A binder at this site on the bacterial 3-hydroxyacyl-[acyl-carrier-protein] dehydratase had to satisfy two kinds of chemistry at once. An exposed strand offered backbone groups in need of hydrogen-bond partners, while the helices and loops beside it presented a largely nonpolar surface dotted with charges. All structures and binding changes described here were computed, and none was measured.

Target sequence: MNWDKEKIKSILPHREPFLFIDEVIEIDGTKKVVAIKNIKDNESFFEGHFPGKPIMPGVLIIEAMAQASIILYYICKPEIAKSHPNYYLGKIKAEFLSPVLPGDKLILETNNVKIIDEAGVVDALAKVGNRIIAKANFVLGIKKSE

Starting binder, a 69-residue minibinder: RRVVLEIEFKGPFKSLVELFMALESKLDAEDFYFDDDDEEKFEKPAKKAVEEVEKKFKDVKIRIYVEPN

Backbone model:
């Protein structure tokens, strides 16, 4: 049921310090994937952001949600995803509601709006406990490698 | 109030991280979660950051604005 980091790395090309998925904790058919990122005190993105007040950059929260969305695509289209296609973003709309701090467990929930071989629309939600952190809608393009 | 970010990509774009690092280097995280009434205090730096990023990344159109809850 739960995917560990090694399974995630077999799907995502991303690596530290830009791999923002530690675990997949829920897969609901092809409709939803829930993943987590544990935000450590020593994350590189806290350096200079900001002195005395570490806050995860909002745009990196969006990146984490986008990585979770690629995992959802894999669930929906496993044969295409296993060929390691090129993933493209056509559009992002994101709303920022609350900050992420060191020690937070960032929950990344992705919902399948429409996924086909060459494209996807995904709604994503980032949470820490009961706090809604951010919401996003992604329009993805998928192109097979030549 | 909440900050809204919209990005439209005009062609293939492979590095969200590079785009976001460029944009983030010009924005304050407190500006995303501000709780005062001075929206210009956020919007003026945000517009400047967008202009600089769009100058570097020609294949994107970025909008950043504040929306009531």
């Amino acid at each position: 049921m739960n995917w560990d980091k090694e399974k995630i790395k077999s799907i995502l090309p991303h690596r530290e310090p830009f791999l923002f998925i530690d675990e997949v904790i829920e897969i609901d058919g092809t409709k939803k994937v829930v993943a987590i990122k544990n935000i450590k005190d020593n994350e590189s993105f806290f350096e200079g952001h900001f002195p005395g007040k570490p806050i995860m950059p909002g745009v990196l929260i969006i990146e984490a949600m986008a990585q979770a969305s690629i995992i959802l695509y894999y669930i929906c289209k496993p044969e295409i995803a296993k060929s390691h296609p090129n993933y493209y973003l056509g559009k992002i709309k994101a709303e920022f509601l609350s900050p992420v701090l060191p020690g937070d467990k960032l929950i990344l929930e992705t919902n399948n709006v429409k996924i086909i071989d060459e494209a996807g629309v995904v709604d994503a939600l980032a949470k820490v406990g009961n706090r809604i952190i951010a919401k996003a809608n992604f329009v993805l393009g998928i192109k097979k490698s030549e | 109030r909440r900050v809204v970010l919209e990005i439209e990509f005009k062609g293939p774009f492979k590095s969200l991280v590079e785009l976001f690092m460029a944009l983030e280097s010009k924005l304050d995280a407190e500006d995303f979660y501000f709780d005062d009434d001075d929206e210009e205090k956020f919007e003026k730096p945000a517009k400047k950051a967008v202009e600089e990023v769009e100058k570097k990344f020609k294949d994107v159109k970025i909008r950043i604005y504040v929306e009531p809850n």

At the start, binder V3, L5, I7 and F9 in the first strand made backbone hydrogen bonds to target F96, A94, I92 and G90, respectively. The binder's first helix lay across target F18, V59, I62 and E63, and its second reached target F50, I55 and the stretch from F96 to P99. Each design was made from the running best, and every substitution was in the binder.

The first design scored A29P, and the predicted verdict was a gain. At the start of the second helix, alanine had touched target F50 and I55. Proline kept I55 and exchanged F50 for H49, while binder Y33 lost a hydrogen bond to the backbone of target S98. Proline often suits a helix's first turn, so it may have steadied this segment. A29P was carried forward.

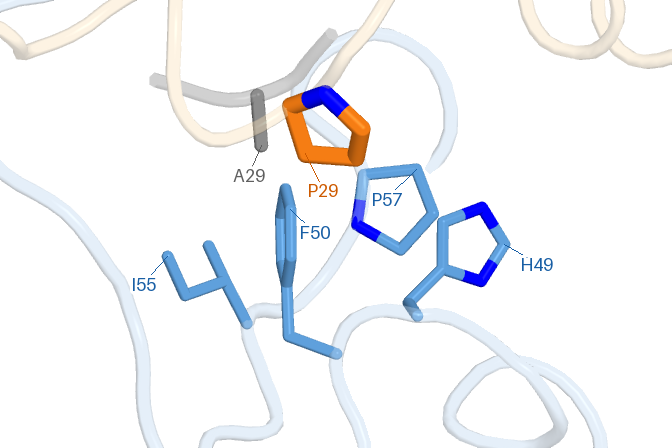
A29P beside target H49, F50, I55 and P57, with the old side chain gray, the new one orange and target residues blue, as in all close-ups. In every panel, a dashed line is a polar contact in that particular model; the description keeps to bonds found in a majority of the models.

With F20N and E24K in the first helix, the modelled grip on the target loosened. F20 had covered target V59, I62, E63 and I92, whereas asparagine lay against P57, V59 and L60. E24 had hydrogen-bonded to target H49 and touched P57 and V59, but lysine only grazed H49. Either the polar amide on a nonpolar surface or the charge reversal could have been responsible.

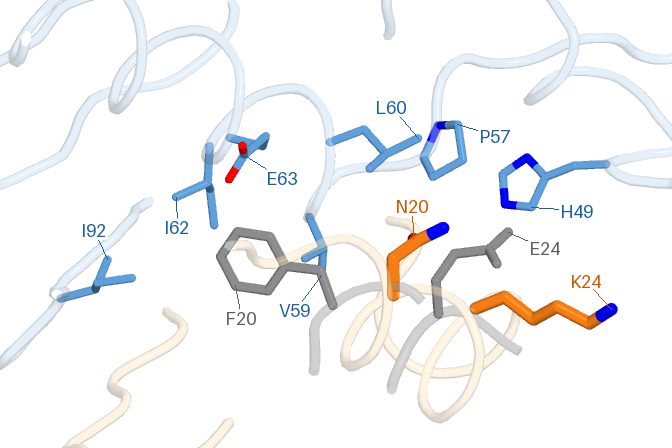
F20N and E24K with target H49, P57, V59, I62 and I92.

Against the running best, the E24F design lost on predicted affinity. The ring kept contact with target V59 but gave up P57 and the hydrogen bond to H49. Binder F20 also parted from target E63, and binder D28 from target F50. Extra nonpolar bulk apparently could not replace the polar contact that glutamate had supplied.

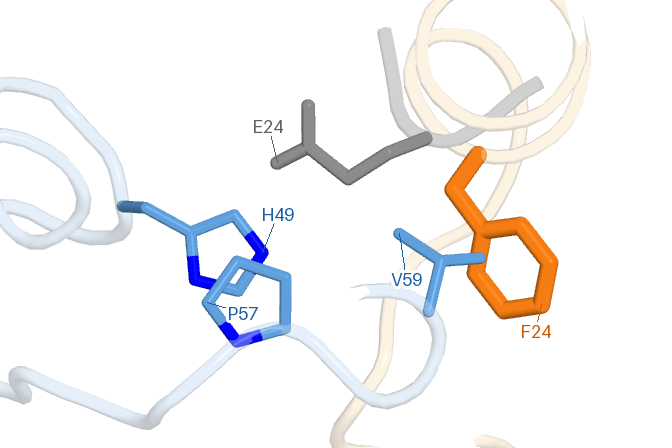
E24F with target H49, P57 and V59.

In comparison to the running best, the binder carrying V4L, F9I and L16I showed a large loss of predicted affinity. In the first strand, V4 had rested against target K93 and E95, and F9 against L89, G90 and I92. Helical L16 had also touched target L89. The variant could not be placed reliably, leaving no new contacts to interpret and no single substitution to blame.

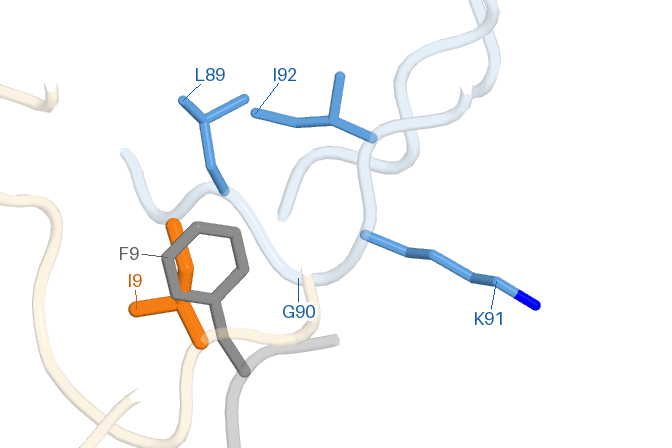
F9I with target L89, G90, K91 and I92.

Scoring Y33H, in the second helix, returned a large predicted loss. Tyrosine had spanned target F96, L97, S98 and P99, while histidine reached only I55. Binder D28 and P29 lost contacts as well, and binder E67 came near the like charge of target E95. The smaller, more polar ring probably could not hold this end of the interface in place.

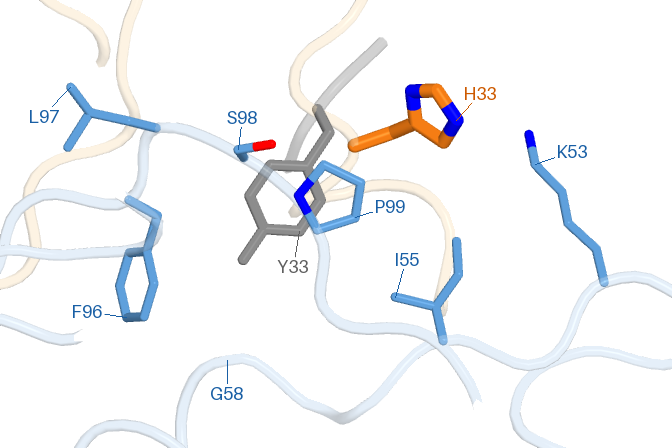
Y33H with target I55, F96, L97, S98 and P99.

The computed grip of the L5M design loosened. Methionine, like leucine, made the strand's backbone hydrogen bond to target A94 and lay against F96. The contacts therefore did not explain the loss, though a more flexible side chain may have cost more to immobilize.

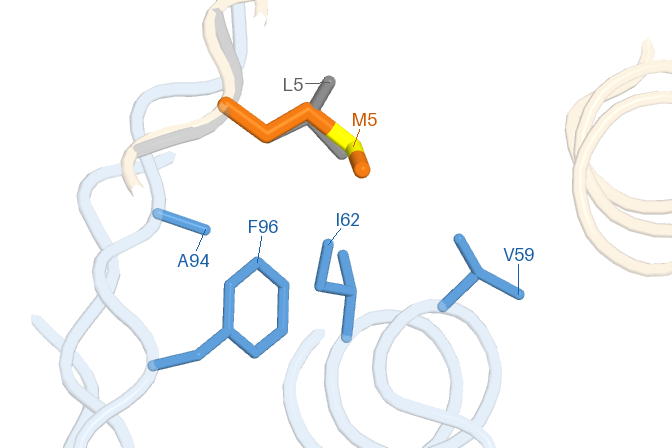
L5M with target V59, I62, A94 and F96.

Set against the running best, L16I alone lost on predicted affinity. Both isomers touched target L89, although binder D28 lost its contact with target F50 in the variant. Isoleucine branches close to the backbone and favors helices less than leucine does, which may have mattered here. The loss was smaller than when V4L and F9I accompanied it.

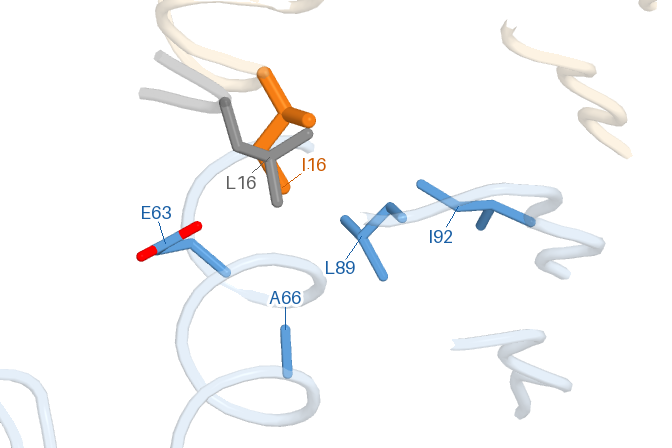
L16I with target E63, A66, L89 and I92.

Compared with the running best, the design carrying V17L, E24L and D28S showed a drop in computed affinity. Position 17 kept target F18 but lost E63, and in the loop serine touched target F50 as aspartate had. L24 lay against target H49 and P57, without glutamate's hydrogen bond or its V59 contact. That missing bond echoed E24F, though the three effects could not be separated.

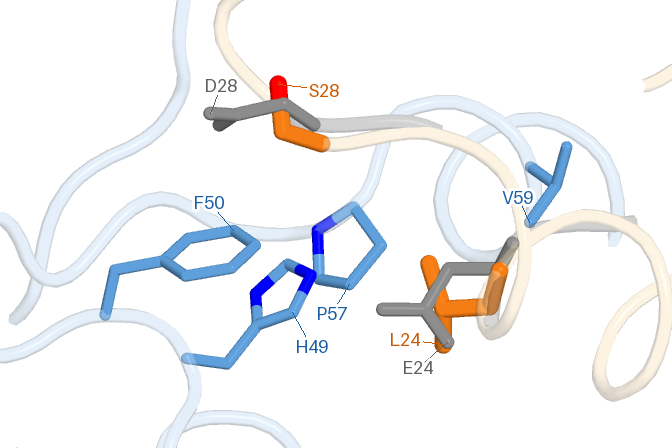
E24L and D28S with target H49, F50, P57 and V59.

For Y65K, in the second strand, the predicted verdict was a loss. Tyrosine had only brushed target K93, and lysine made no lasting contact. Binder F20 and D28 slipped from target E63 and F50, respectively. The effect may have been indirect, perhaps through weaker support for the binder's own sheet.

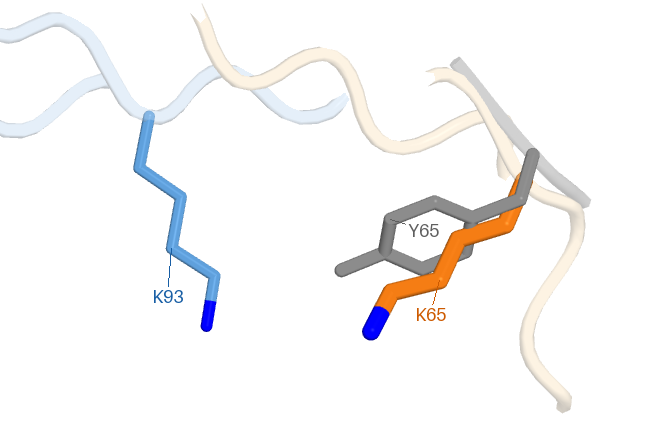
Y65K with target K93.

With L5I, F9Y and E40P, the modelled grip loosened sharply. L5 and F9 had paired with the backbone of target A94 and G90, while E40, in the third helix, had no persistent target contact. No dependable binding arrangement emerged. A proline can disrupt a helix and so damage the fold, but this design could not distinguish that from an effect of the strand substitutions.

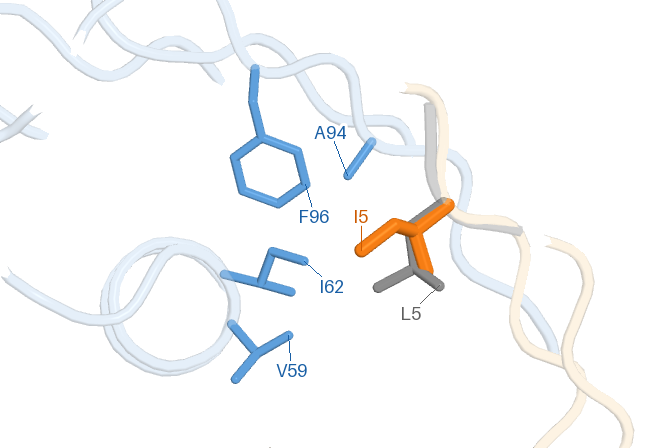
L5I with target V59, I62, A94 and F96.

Against the running best, the P12M and Y33N design lost heavily on predicted affinity. P12, in the loop before the first helix, had touched target Y88, and Y33 had covered target F96 through P99. The variant's position on the target was too uncertain to read. Losing the tyrosine ring was a plausible cause, given Y33H, although P12M may have contributed.

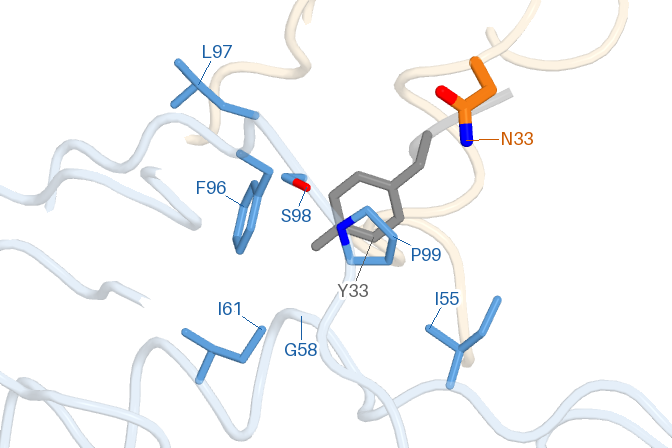
Y33N with target I55, F96, L97, S98 and P99.

Relative to the running best, the binder carrying L5Q, E6F and E24Y showed a steep fall in expected affinity, and no trustworthy complex was obtained. The substitutions replaced a nonpolar neighbor of target F96 with an amide, removed an acid beside target K93, and displaced the glutamate that bonded to target H49. Any of these could have been costly.

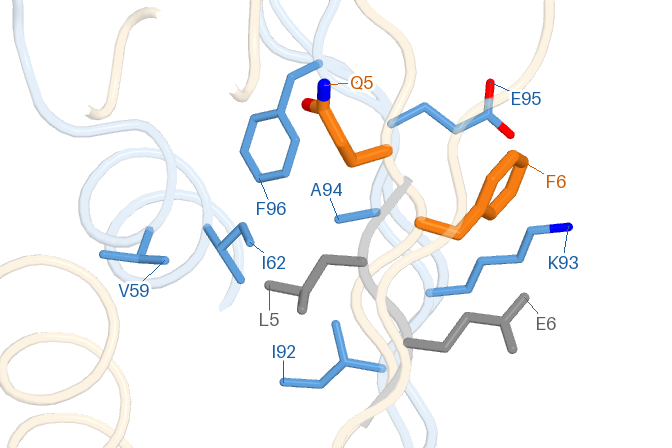
L5Q and E6F, laid onto the earlier design's pose, with target K93, A94, E95 and F96.

Scored together, L5M and D28E gave a predicted loss. M5 again preserved the contacts with target A94 and F96. The longer acid at loop position 28 only skimmed target F50, where aspartate had rested, and binder E67 approached the similarly charged target E95. Since L5M had lost alone, the effect of D28E remained unclear.

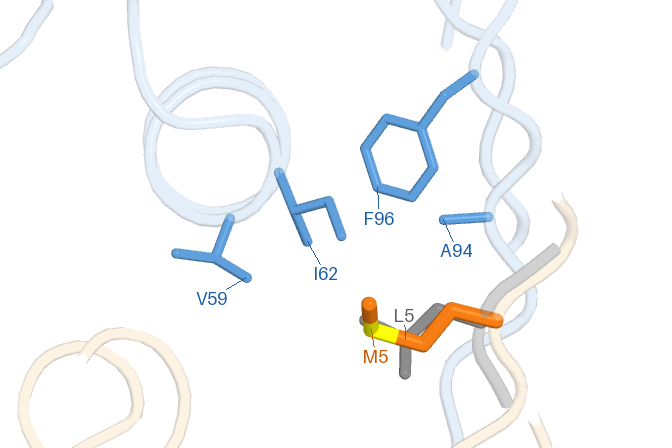
L5M with target V59, I62, A94 and F96.

The predicted grip of the design with F13L and V17L, both in the first helix, tightened. F13 had scarcely reached target Y88, but leucine settled against I70 and Y87 and made a backbone hydrogen bond to Y87. L17 retained target F18 and E63, and binder M21 gained F18. Binder V4, F9 and P12 each shed a contact. The smaller residue at 13 may have let the helix seat more closely, though neither substitution was tested alone. Both were carried forward.

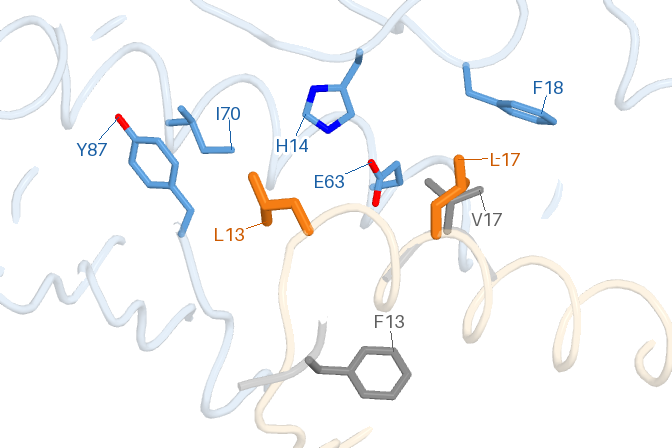
F13L and V17L with target F18, E63, I70 and Y87.

Against the new running best, the design with R2K, L23I and V66L lost badly on modelled affinity. K2 kept arginine's salt bridge to target E95, and position 66 in the second strand stayed clear of the target. In the first helix, I23 lost leucine's contact with target V59. Binder L17 and F20 left target E63, and binder I7 lost its packing against target I92. Altered packing within the binder may have outweighed the polar contacts gained by its E24 and E30.

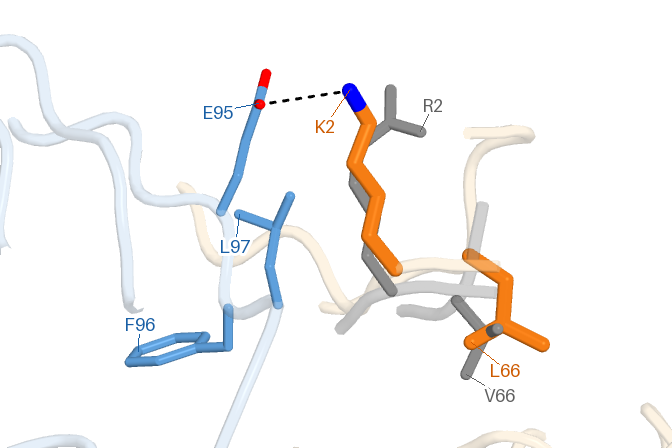
R2K and V66L with target E95, F96 and L97.

In comparison to the running best, the binder carrying L5I, F9Y and F20G showed a gain in predicted affinity. I5 kept its contacts with target A94 and F96, and Y9 kept the backbone bond to G90 while adding L89. Glycine gave up the ring's contacts with target I62 and E63 and hardly reached V59. Meanwhile, binder L13 gained target Y88 and L140, and binder V4 regained target E95, although binder I7 and L16 lost some packing.

Removing the ring may have let the helix settle differently, but no substitution could be credited alone. The result also cast suspicion on E40P in the earlier design with L5I and F9Y, though the backgrounds differed. All three substitutions were carried forward.

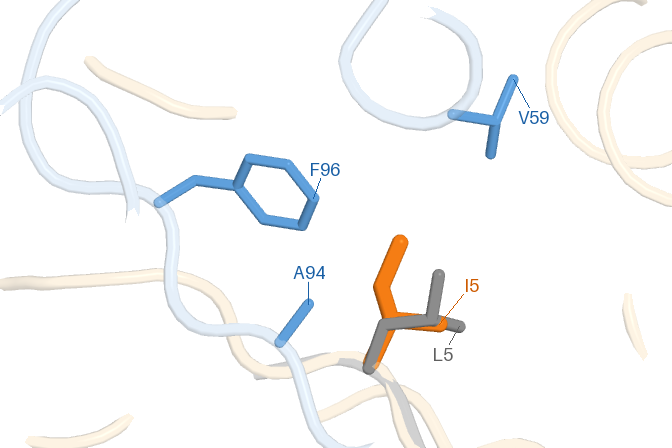
L5I with target V59, A94 and F96.

The verdict on the loop substitutions P12L, F34P and D37S was a large predicted loss. L12 met target N86 and Y88, where proline had only skirted Y87 to L89. P34 lost a faint contact with target I55, and position 37 had no stable contact either way. These modest differences did not explain the loss, but moving prolines may have reshaped the loops.

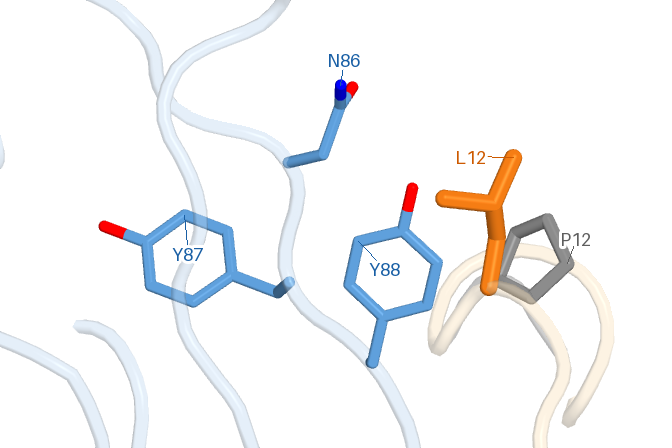
P12L with target N86, Y87 and Y88.

With F32D and D59N, the computed grip loosened greatly. F32, in the second helix, had lain against target F96, and aspartate lost that contact. Position 59 in the second strand stayed off the interface. Binder F34 moved onto target F96 and L97, while binder D28, P29 and E30 lost contacts with target F50 or I55. Trading an aromatic ring for a charge was the likelier cause, although it was not isolated.

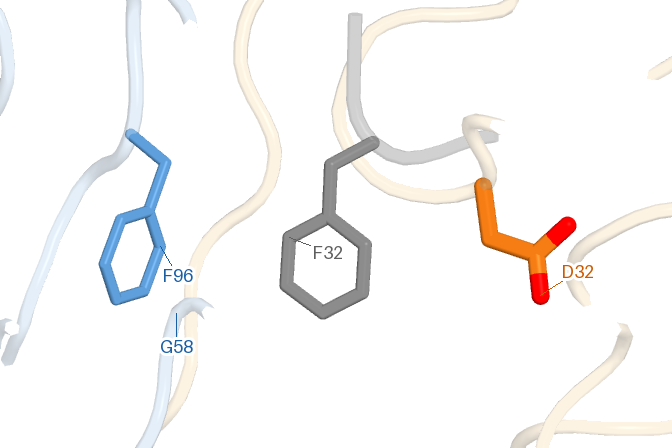
F32D with target G58 and F96.

The best design overall carried L5I, F9Y, F13L, V17L, F20G and A29P. It was predicted to bind far better than the starting binder, and its interface was modelled with confidence.

Final sequence: RRVVIEIEYKGPLKSLLELGMALESKLDPEDFYFDDDDEEKFEKPAKKAVEEVEKKFKDVKIRIYVEPN

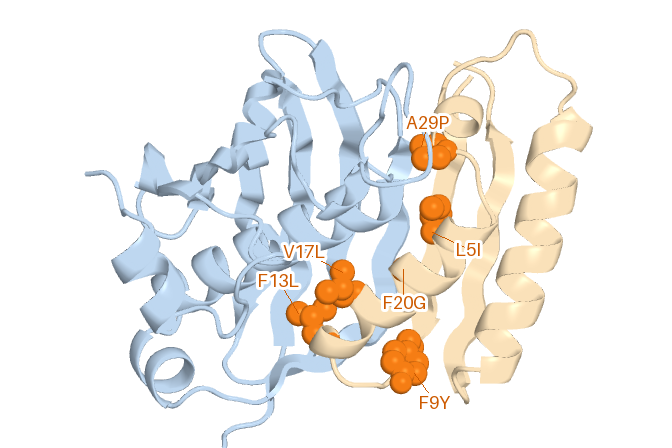
The whole final complex, with the target pale blue, the binder pale orange and side chains that differ from the start as orange spheres.

The predictions favored a binder whose first strand paired with the target backbone from G90 to F96, with R2 forming a salt bridge to target E95. At binder position 5, a branched nonpolar side chain suited target F96, whereas methionine fared worse. Along the first helix, the best design placed L13 against target I70, Y87 to L89 and L140, L16 against I62 and I92, and L17 against F18 and E63. Position 20 did not need a large ring, at least alongside I5 and Y9.

Glutamate was favored at binder position 24, where it ended up hydrogen-bonded to the backbone of target G58 and V59. The second helix did best with proline at 29, near target F50 and I55, and with aromatic F32 and Y33 covering target F96 through P99. The predictions argued against smaller polar residues at 32 or 33, isoleucine at 16 and replacing the acid at 24. They also counseled care at positions with little target contact, such as 65, and with prolines placed in untested parts of the fold.